Design review of a minibinder against a helix-turn-helix DNA binding domain protein

The target is a helix-turn-helix DNA binding domain protein. Its site is a mostly helical surface that mixes nonpolar patches with charged side chains, many of them acidic. Every structure and outcome here comes from a computed prediction, and no affinity is measured.

Target sequence: MAQQVINRPATTAQVQYLERIVGWIREVDADDEIAAQWAAYLGGEPEKDVTSLAITRLKEYLTIVRASRRAVTAPDAPAPGFYLHNEQVYEVKLSKADRPYAKVLSETTGRFTYDKGAIYHLEGATPMTLAEAAAYGKRTGRCCVCGRTLTNPTSVEAGIGPVCSGRFA

Starting binder, 67 residues: QREQRSEERLLEIIEQFVSAEREINQRMRDAIANGRLSPARRRRLKQRLRDSFPQFIRNFREFRRQQ

Folding the sequences together gives this model.
């Protein structure tokens, strides 16, 4: 009874499969320390139950490492805020799921509408400055923050109202 | 009884490791989904996974020695 638990070396098939998984992880990141730990484990006396567990867990880890590598190497998602792109104002917001998305300001209606895919064009972009916001308002007659027509003479001259200008600290 | 107690101890050792690894993996998935996985955060999460393995191996080898 007890000797089966002690004398259960990993099978050749288990060892070969775990070696393959470790190799796939190292293809993503040659210096992956988790892969190195399991490679060292395989160089010792691998045990059937631990090796079976490792195969299951490292297959999941491989999926995550591949996904995390893509996520890290992509340009940074833009922070929430206002952006000028192709002479249009975009607002980046967070969904309930904390996913960034972009709305574009219509110069005709003054409304922000969801723009599918625009978020990817804003990757790495620098947020609008106050000067850019003012220039937009002077050019269009609209506040880039709220989309309303500028009517107050002070706001018309400045290109933005005092409340909305606070969004550009 | 002894066999049942040994099985319960083995499952406990496995559960501790799986639970820790699952939590860290879930945090990484959430960060990917939220677009918030920085290189620094990725390194910290991987370090936590790395730190859990030596304890698991020690506990498992001790368990095997006592069987």
């Amino acid at each position: 009874m007890a000797q089966q638990v002690i004398n259960r070396p990993a099978t050749t098939a288990q060892v070969q499969y775990l070696e393959r998984i470790v190799g796939w992880i190292r293809e993503v990141d040659a210096d992956d320390e988790i892969a190195a730990q399991w490679a060292a484990y395989l160089g010792g006396e691998p045990e059937k139950d631990v090796t079976s567990l490792a195969i299951t867990r490292l297959k999941e880890y491989l999926t995550i490492v591949r996904a995390s590598r893509r996520a890290v190497t992509a340009p940074d998602a833009p922070a929430p805020g206002f952006y000028l792109h192709n002479e249009q104002v975009y607002e980046v917001k967070l969904s309930k799921a904390d996913r960034p998305y972009a709305k574009v300001l219509s110069e005709t209606t003054g409304r922000f509408t969801y723009d599918k895919g625009a978020i990817y064009h804003l990757e790495g972009a620098t947020p609008m400055t106050l000067a850019e916001a003012a220039a937009y308002g002077k050019r269009t007659g609209r506040c880039c923050v709220c989309g309303r027509t500028l009517t107050n003479p002070t706001s018309v001259e400045a290109g933005i109202g005092p409340v909305c200008s606070g969004r550009f600290a | 009884q002894r066999e049942q107690r040994s099985e319960e101890r083995l499952l406990e050792i496995i559960e501790q490791f799986v639970s820790a690894e699952r939590e860290i993996n879930q945090r990484m998935r959430d960060a990917i989904a939220n677009g918030r996985l920085s290189p620094a955060r990725r390194r910290r999460l991987k370090q936590r996974l790395r730190d859990s393995f030596p304890q698991f191996i020690r506990n498992f080898r001790e368990f095997r020695r006592q069987q």

The binder has two helices joined by a short loop. Its first helix runs past target L53, R57, I64 and S68, and its loop meets target V72. The second helix returns past target D29, D32, I34 and W38 toward E47 and V50.

The first mutant carries F56Y, in the binder's second helix, where the phenylalanine rests against target V50 and L53. The substitution is predicted to destabilize the complex. No reliable pose emerges, so it is only an inference that the added hydroxyl suits this nonpolar patch poorly.

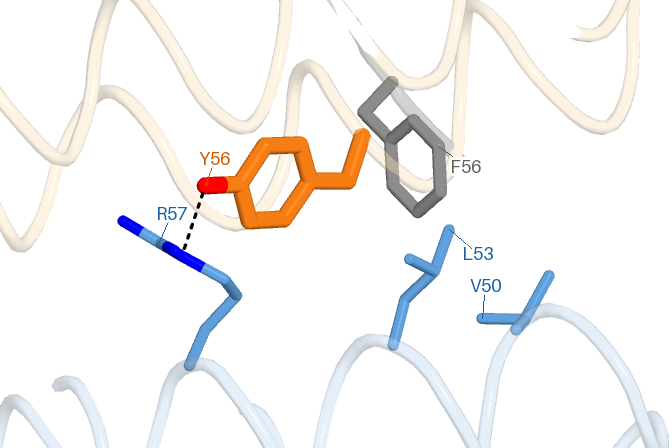
F56Y is shown with the old side chain in gray, the new one in orange, and target V50, L53 and R57 in blue. Throughout, dashed lines are the polar contacts of just the one model drawn; only those that persist from model to model count as bonds in the text.

I32Y replaces a first-helix isoleucine that fits against target A67, S68 and A71. A large destabilization is predicted. The mutant cannot be placed with confidence, but these small target residues may bring the helices too close together for an aromatic ring.

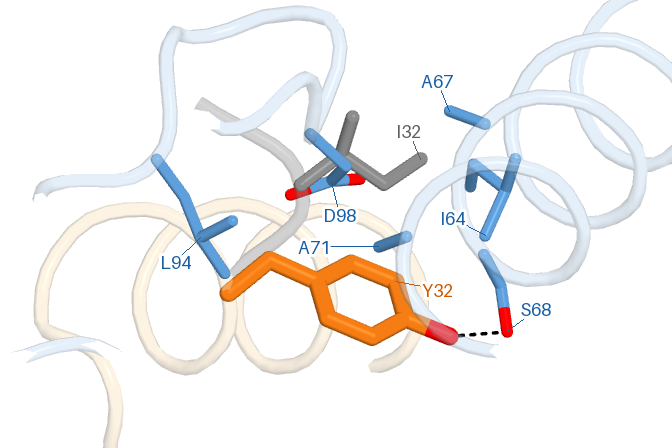
I32Y is shown with nearby target residues, including I64, A67, S68 and A71.

Near the end of the second helix, F63W enlarges a phenylalanine that has no consistent target contact. This is predicted to stabilize the complex, and the mutant becomes the running best. The tryptophan has no steady partner either, while binder A40 gains contact with target D76 and binder R42 leaves target V72. These changes do not clearly explain the gain.

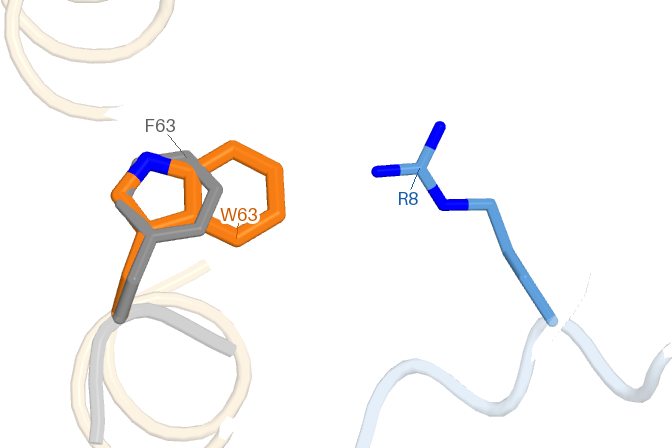
F63W is shown near target R8, with the old binder laid onto the new pose.

R41A removes an arginine early in the second helix. In the running best it hydrogen bonds to the backbone of target A97 and D98 and lies against target D98 and the like-charged R99. The substitution is predicted to destabilize the complex greatly. Alanine keeps none of these contacts, the pose shifts, and binder L37 leaves target V72, suggesting that the arginine helps position this end of the binder.

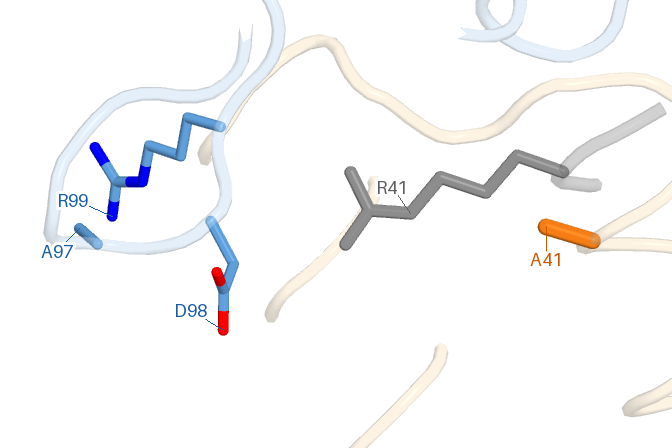
R41A is shown with target A97, D98 and R99.

In the binder's loop, L37R puts a charge in place of a leucine that touches target S68 and V72. The prediction is a less stable complex. Arginine finds no lasting contact, and as the binder moves, its I32 and P39 lose target A71 and V72, respectively. The leucine probably supports a small cluster of nonpolar contacts.

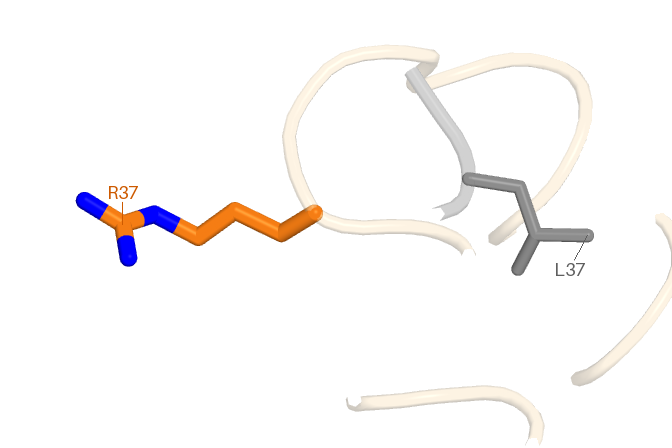
L37R is shown with the old binder overlaid on the new pose and no target residue near enough to draw.

R41H returns to the arginine that reaches target A97, D98 and R99. This substitution is predicted to destabilize the complex. Histidine still touches target D98 and hydrogen bonds to its backbone, but it appears too short to reproduce the arginine's other contacts.

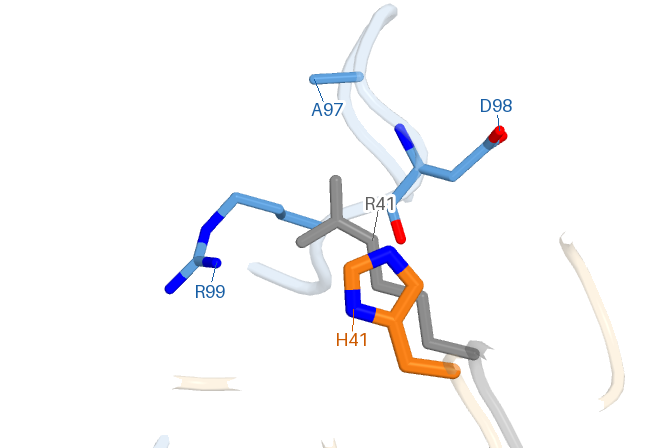
R41H is shown beside target A97, D98 and R99.

R43A trims a second-helix arginine that forms a salt bridge with target D76. The modelled complex is destabilized. Alanine makes no regular target contact, and binder A40 also loses target D76, so the charge pair may be what holds that part of the target close.

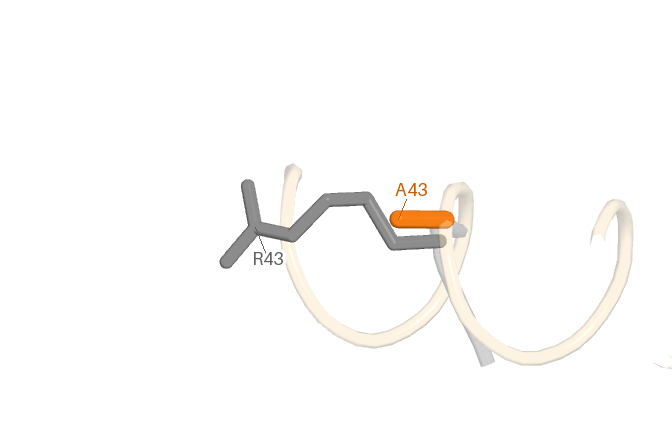
R43A is shown with the old binder laid onto the new pose and no target residue within drawing range.

K46R exchanges one positive side chain for another in the second helix, where lysine pairs with target D29 and D32. It is predicted to destabilize the complex strongly. Arginine keeps both salt bridges and adds a hydrogen bond to target Y61, so its own contacts do not explain the result. The bulkier tip may disturb the fit elsewhere, as binder M28 and A40 lose target S68 and D76, respectively.

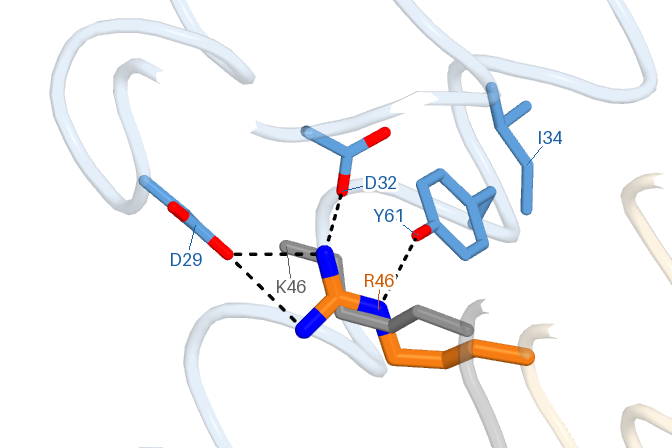
K46R is shown among target D29, D32, I34 and Y61.

Farther along that helix, R61Y replaces an arginine paired with target E47. Destabilization is the predicted result. Tyrosine only grazes target Y41 and E45, which is probably poor compensation for a salt bridge on this acidic loop.

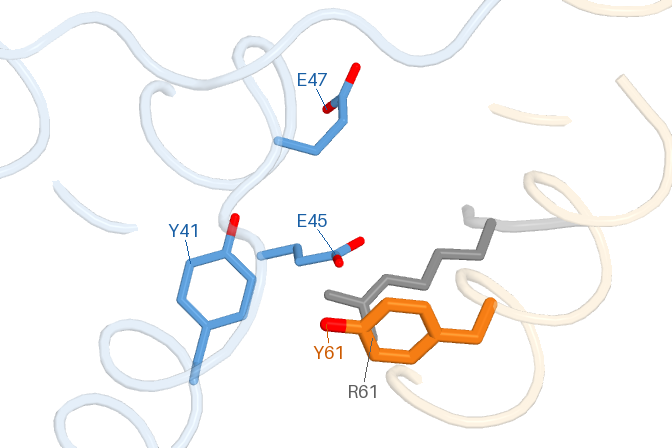
R61Y is shown with target Y41, E45 and E47.

I32N puts a polar side chain of similar size in place of the isoleucine against target A67, S68 and A71. The complex is predicted to be far less stable, and no dependable pose is found. Together with I32Y, this suggests that the patch needs a side chain that is both compact and nonpolar.

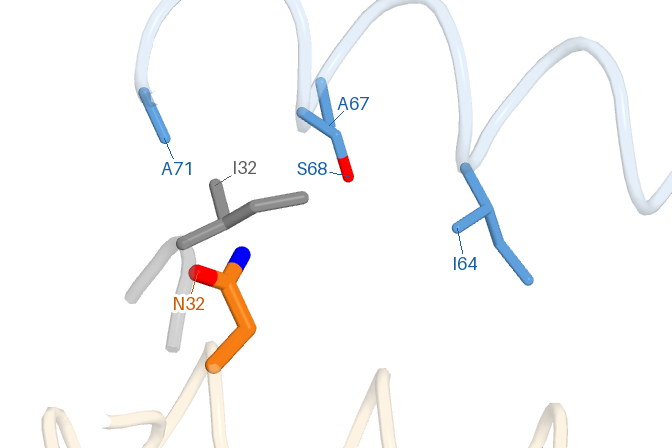
I32N is shown with target I64, A67, S68 and A71.

R41V places a short, branched side chain where arginine bonds to the backbone of target A97 and D98. This is predicted to destabilize the complex. Valine has no steady target contact, and binder M28 and R42 lose their packing against target S68. All three replacements point to a role for the arginine's long polar reach, although the lost bonds alone do not explain why alanine fares worst.

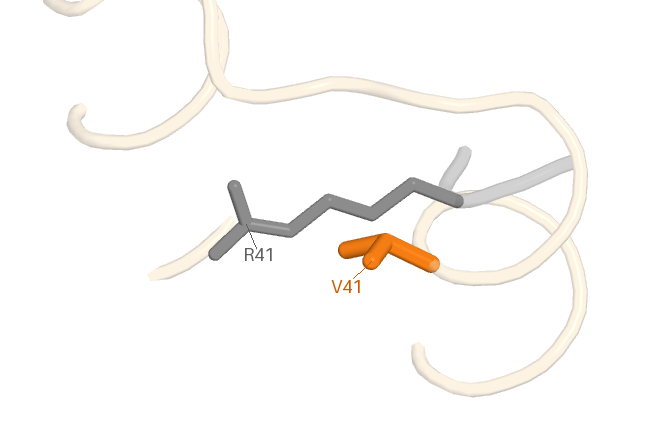
R41V is shown with the old binder superposed on the new pose and no target residue close enough to appear.

P54R replaces a proline in the middle of the second helix that only brushes target Q37. The substitution is predicted to stabilize the complex greatly, and it joins F63W in the running best. Arginine makes just as little contact, but the surrounding packing changes. Binder F17 gains target R57, binder F53 trades target Q37 for I34, and binder L49 loses target I34. Proline lacks the backbone hydrogen bond donor that a helix uses, so the benefit plausibly comes from a more regular helix.

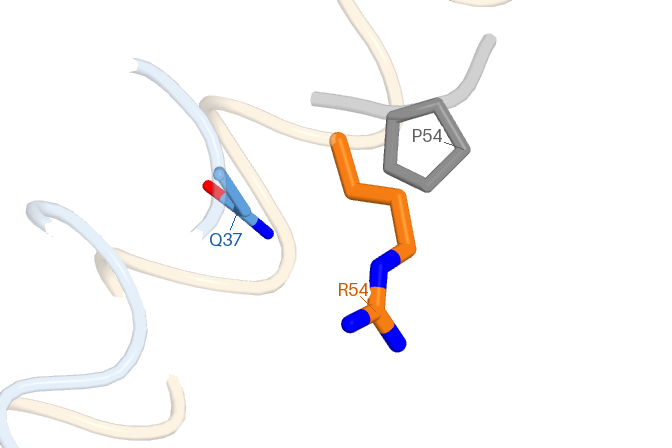
P54R is shown next to target Q37.

R42L changes a second-helix arginine that pairs with target D29, hydrogen bonds to target S68 and the V65 backbone, and lies along target S68 and R69. A large loss of stability is predicted. Leucine rests against target S68 and V72, but nonpolar contact apparently cannot replace the polar network.

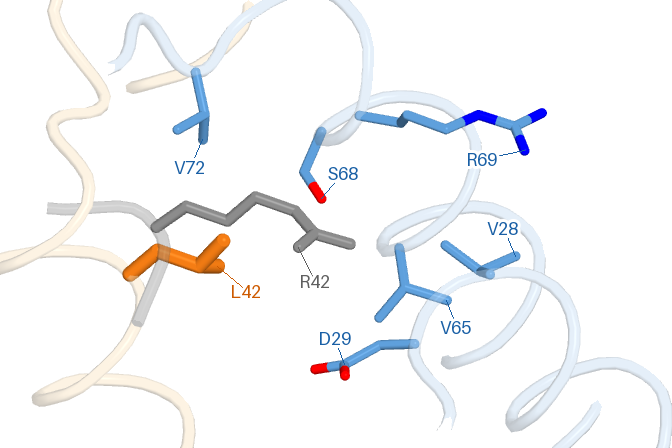
R42L is shown among target V28, D29, V65, S68, R69 and V72.

In the first helix, M28F replaces a methionine lying on target I64 and S68. The computed complex is strongly destabilized. Phenylalanine touches the same residues, and binder S38 gains a hydrogen bond to target D76, but binder R42 loses its links to target D29, V65 and R69. The rigid ring may disrupt a network that flexible methionine accommodates.

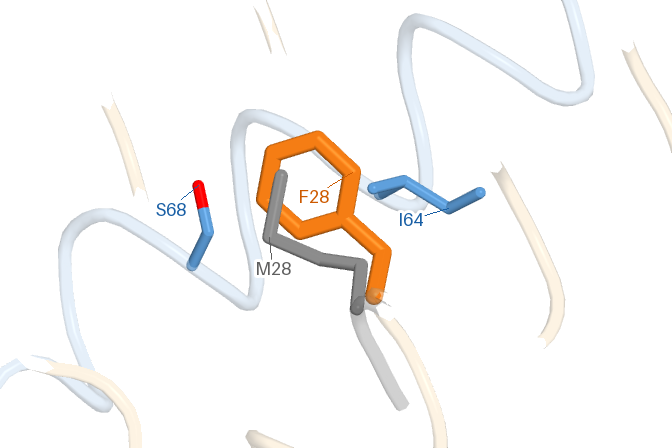
M28F is shown against target I64 and S68.

S38F enlarges a loop serine in faint contact with target V72, A74 and P75. It is predicted to destabilize the complex severely. The ring finds no steady partner and the binder shifts, with its F17 and V18 losing target R57. Serine just before a helix often caps it, so the cost may lie in the binder's own shape.

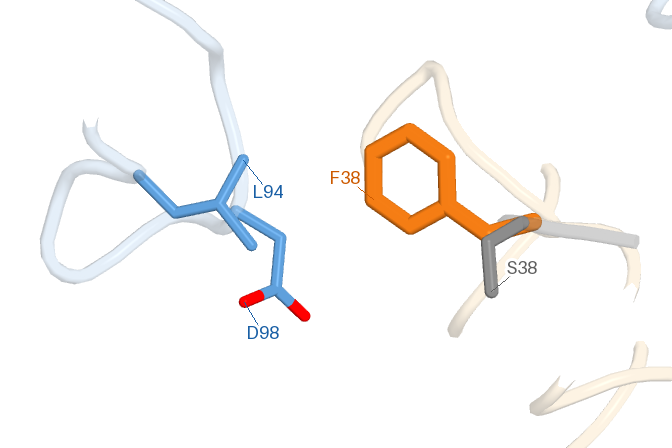
S38F is shown with target L94 and D98, with the old binder laid onto the new pose.

F53T shrinks a second-helix phenylalanine set against target I34, W38, R57 and L58. The substitution is predicted to stabilize the complex and is carried into the running best. Threonine contacts target Q37 and W38, binder F17 and F56 now reach target W38, and binder L49 regains target I34. The smaller residue seems to let its neighbors settle in, outweighing losses such as the salt bridge from binder R64 to target E47.

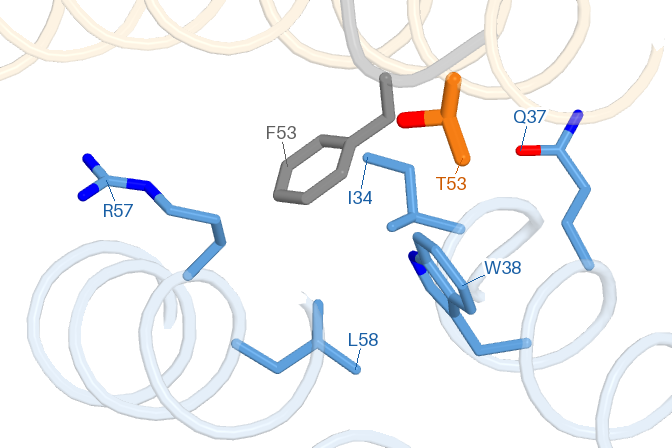
F53T is shown with target I34, Q37, W38, R57 and L58.

K46N shortens and neutralizes the lysine that pairs with target D29 and D32. The prediction is a greatly destabilized complex. Asparagine only skims target D32, I34 and Y61, the pose moves, and binder R42 loses target V65 and R69. Read alongside K46R, this suggests that both the charge and the slender shape of lysine matter.

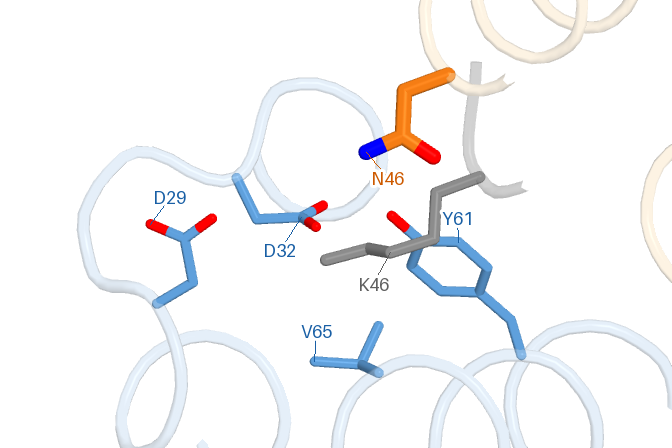
K46N is shown with target D29, D32, Y61 and V65.

The best design overall combines F53T, P54R and F63W. It is predicted to form a far more stable complex than the starting binder, and its interface is modelled with confidence. In it, binder W63 rests on target I6.

Final binder: QREQRSEERLLEIIEQFVSAEREINQRMRDAIANGRLSPARRRRLKQRLRDSTRQFIRNFREWRRQQ

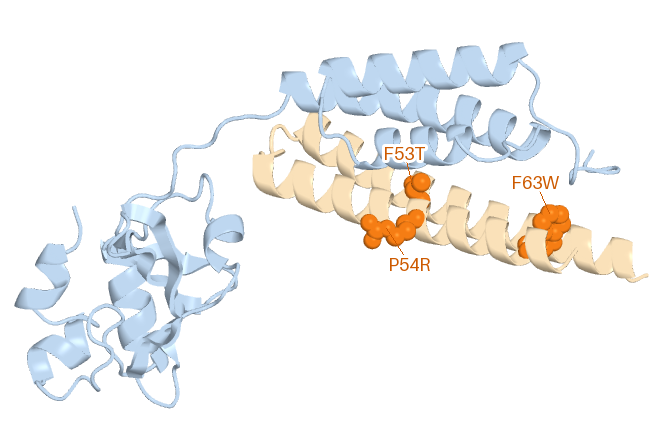
The whole final complex is shown with the target in pale blue, the binder in pale orange, and the side chains that differ from the start as orange spheres.

The predictions favor a binder that covers two largely nonpolar patches on this target. Around target W38, V50 and L53, they favor phenylalanines at binder positions 17, 56 and 60, with the smaller threonine at 53, although positions 17 and 60 are untested. Along target I64 to V72, they favor flexible or compact nonpolar side chains, as in binder M28, I32 and L37. Target D29 and D32 are best met by lysine at binder position 46, with arginine at 42 tying target D29 to the helix that carries target S68.

At the edges, the predictions favor tryptophan at binder position 63 and keeping the arginines at 41, 43 and 61, though those arginines are not steady contacts in the final model. They argue against proline at binder position 54, aromatic rings at 28, 32 or 38, a tyrosine hydroxyl at 56, and polar or charged replacements at 32 or 37.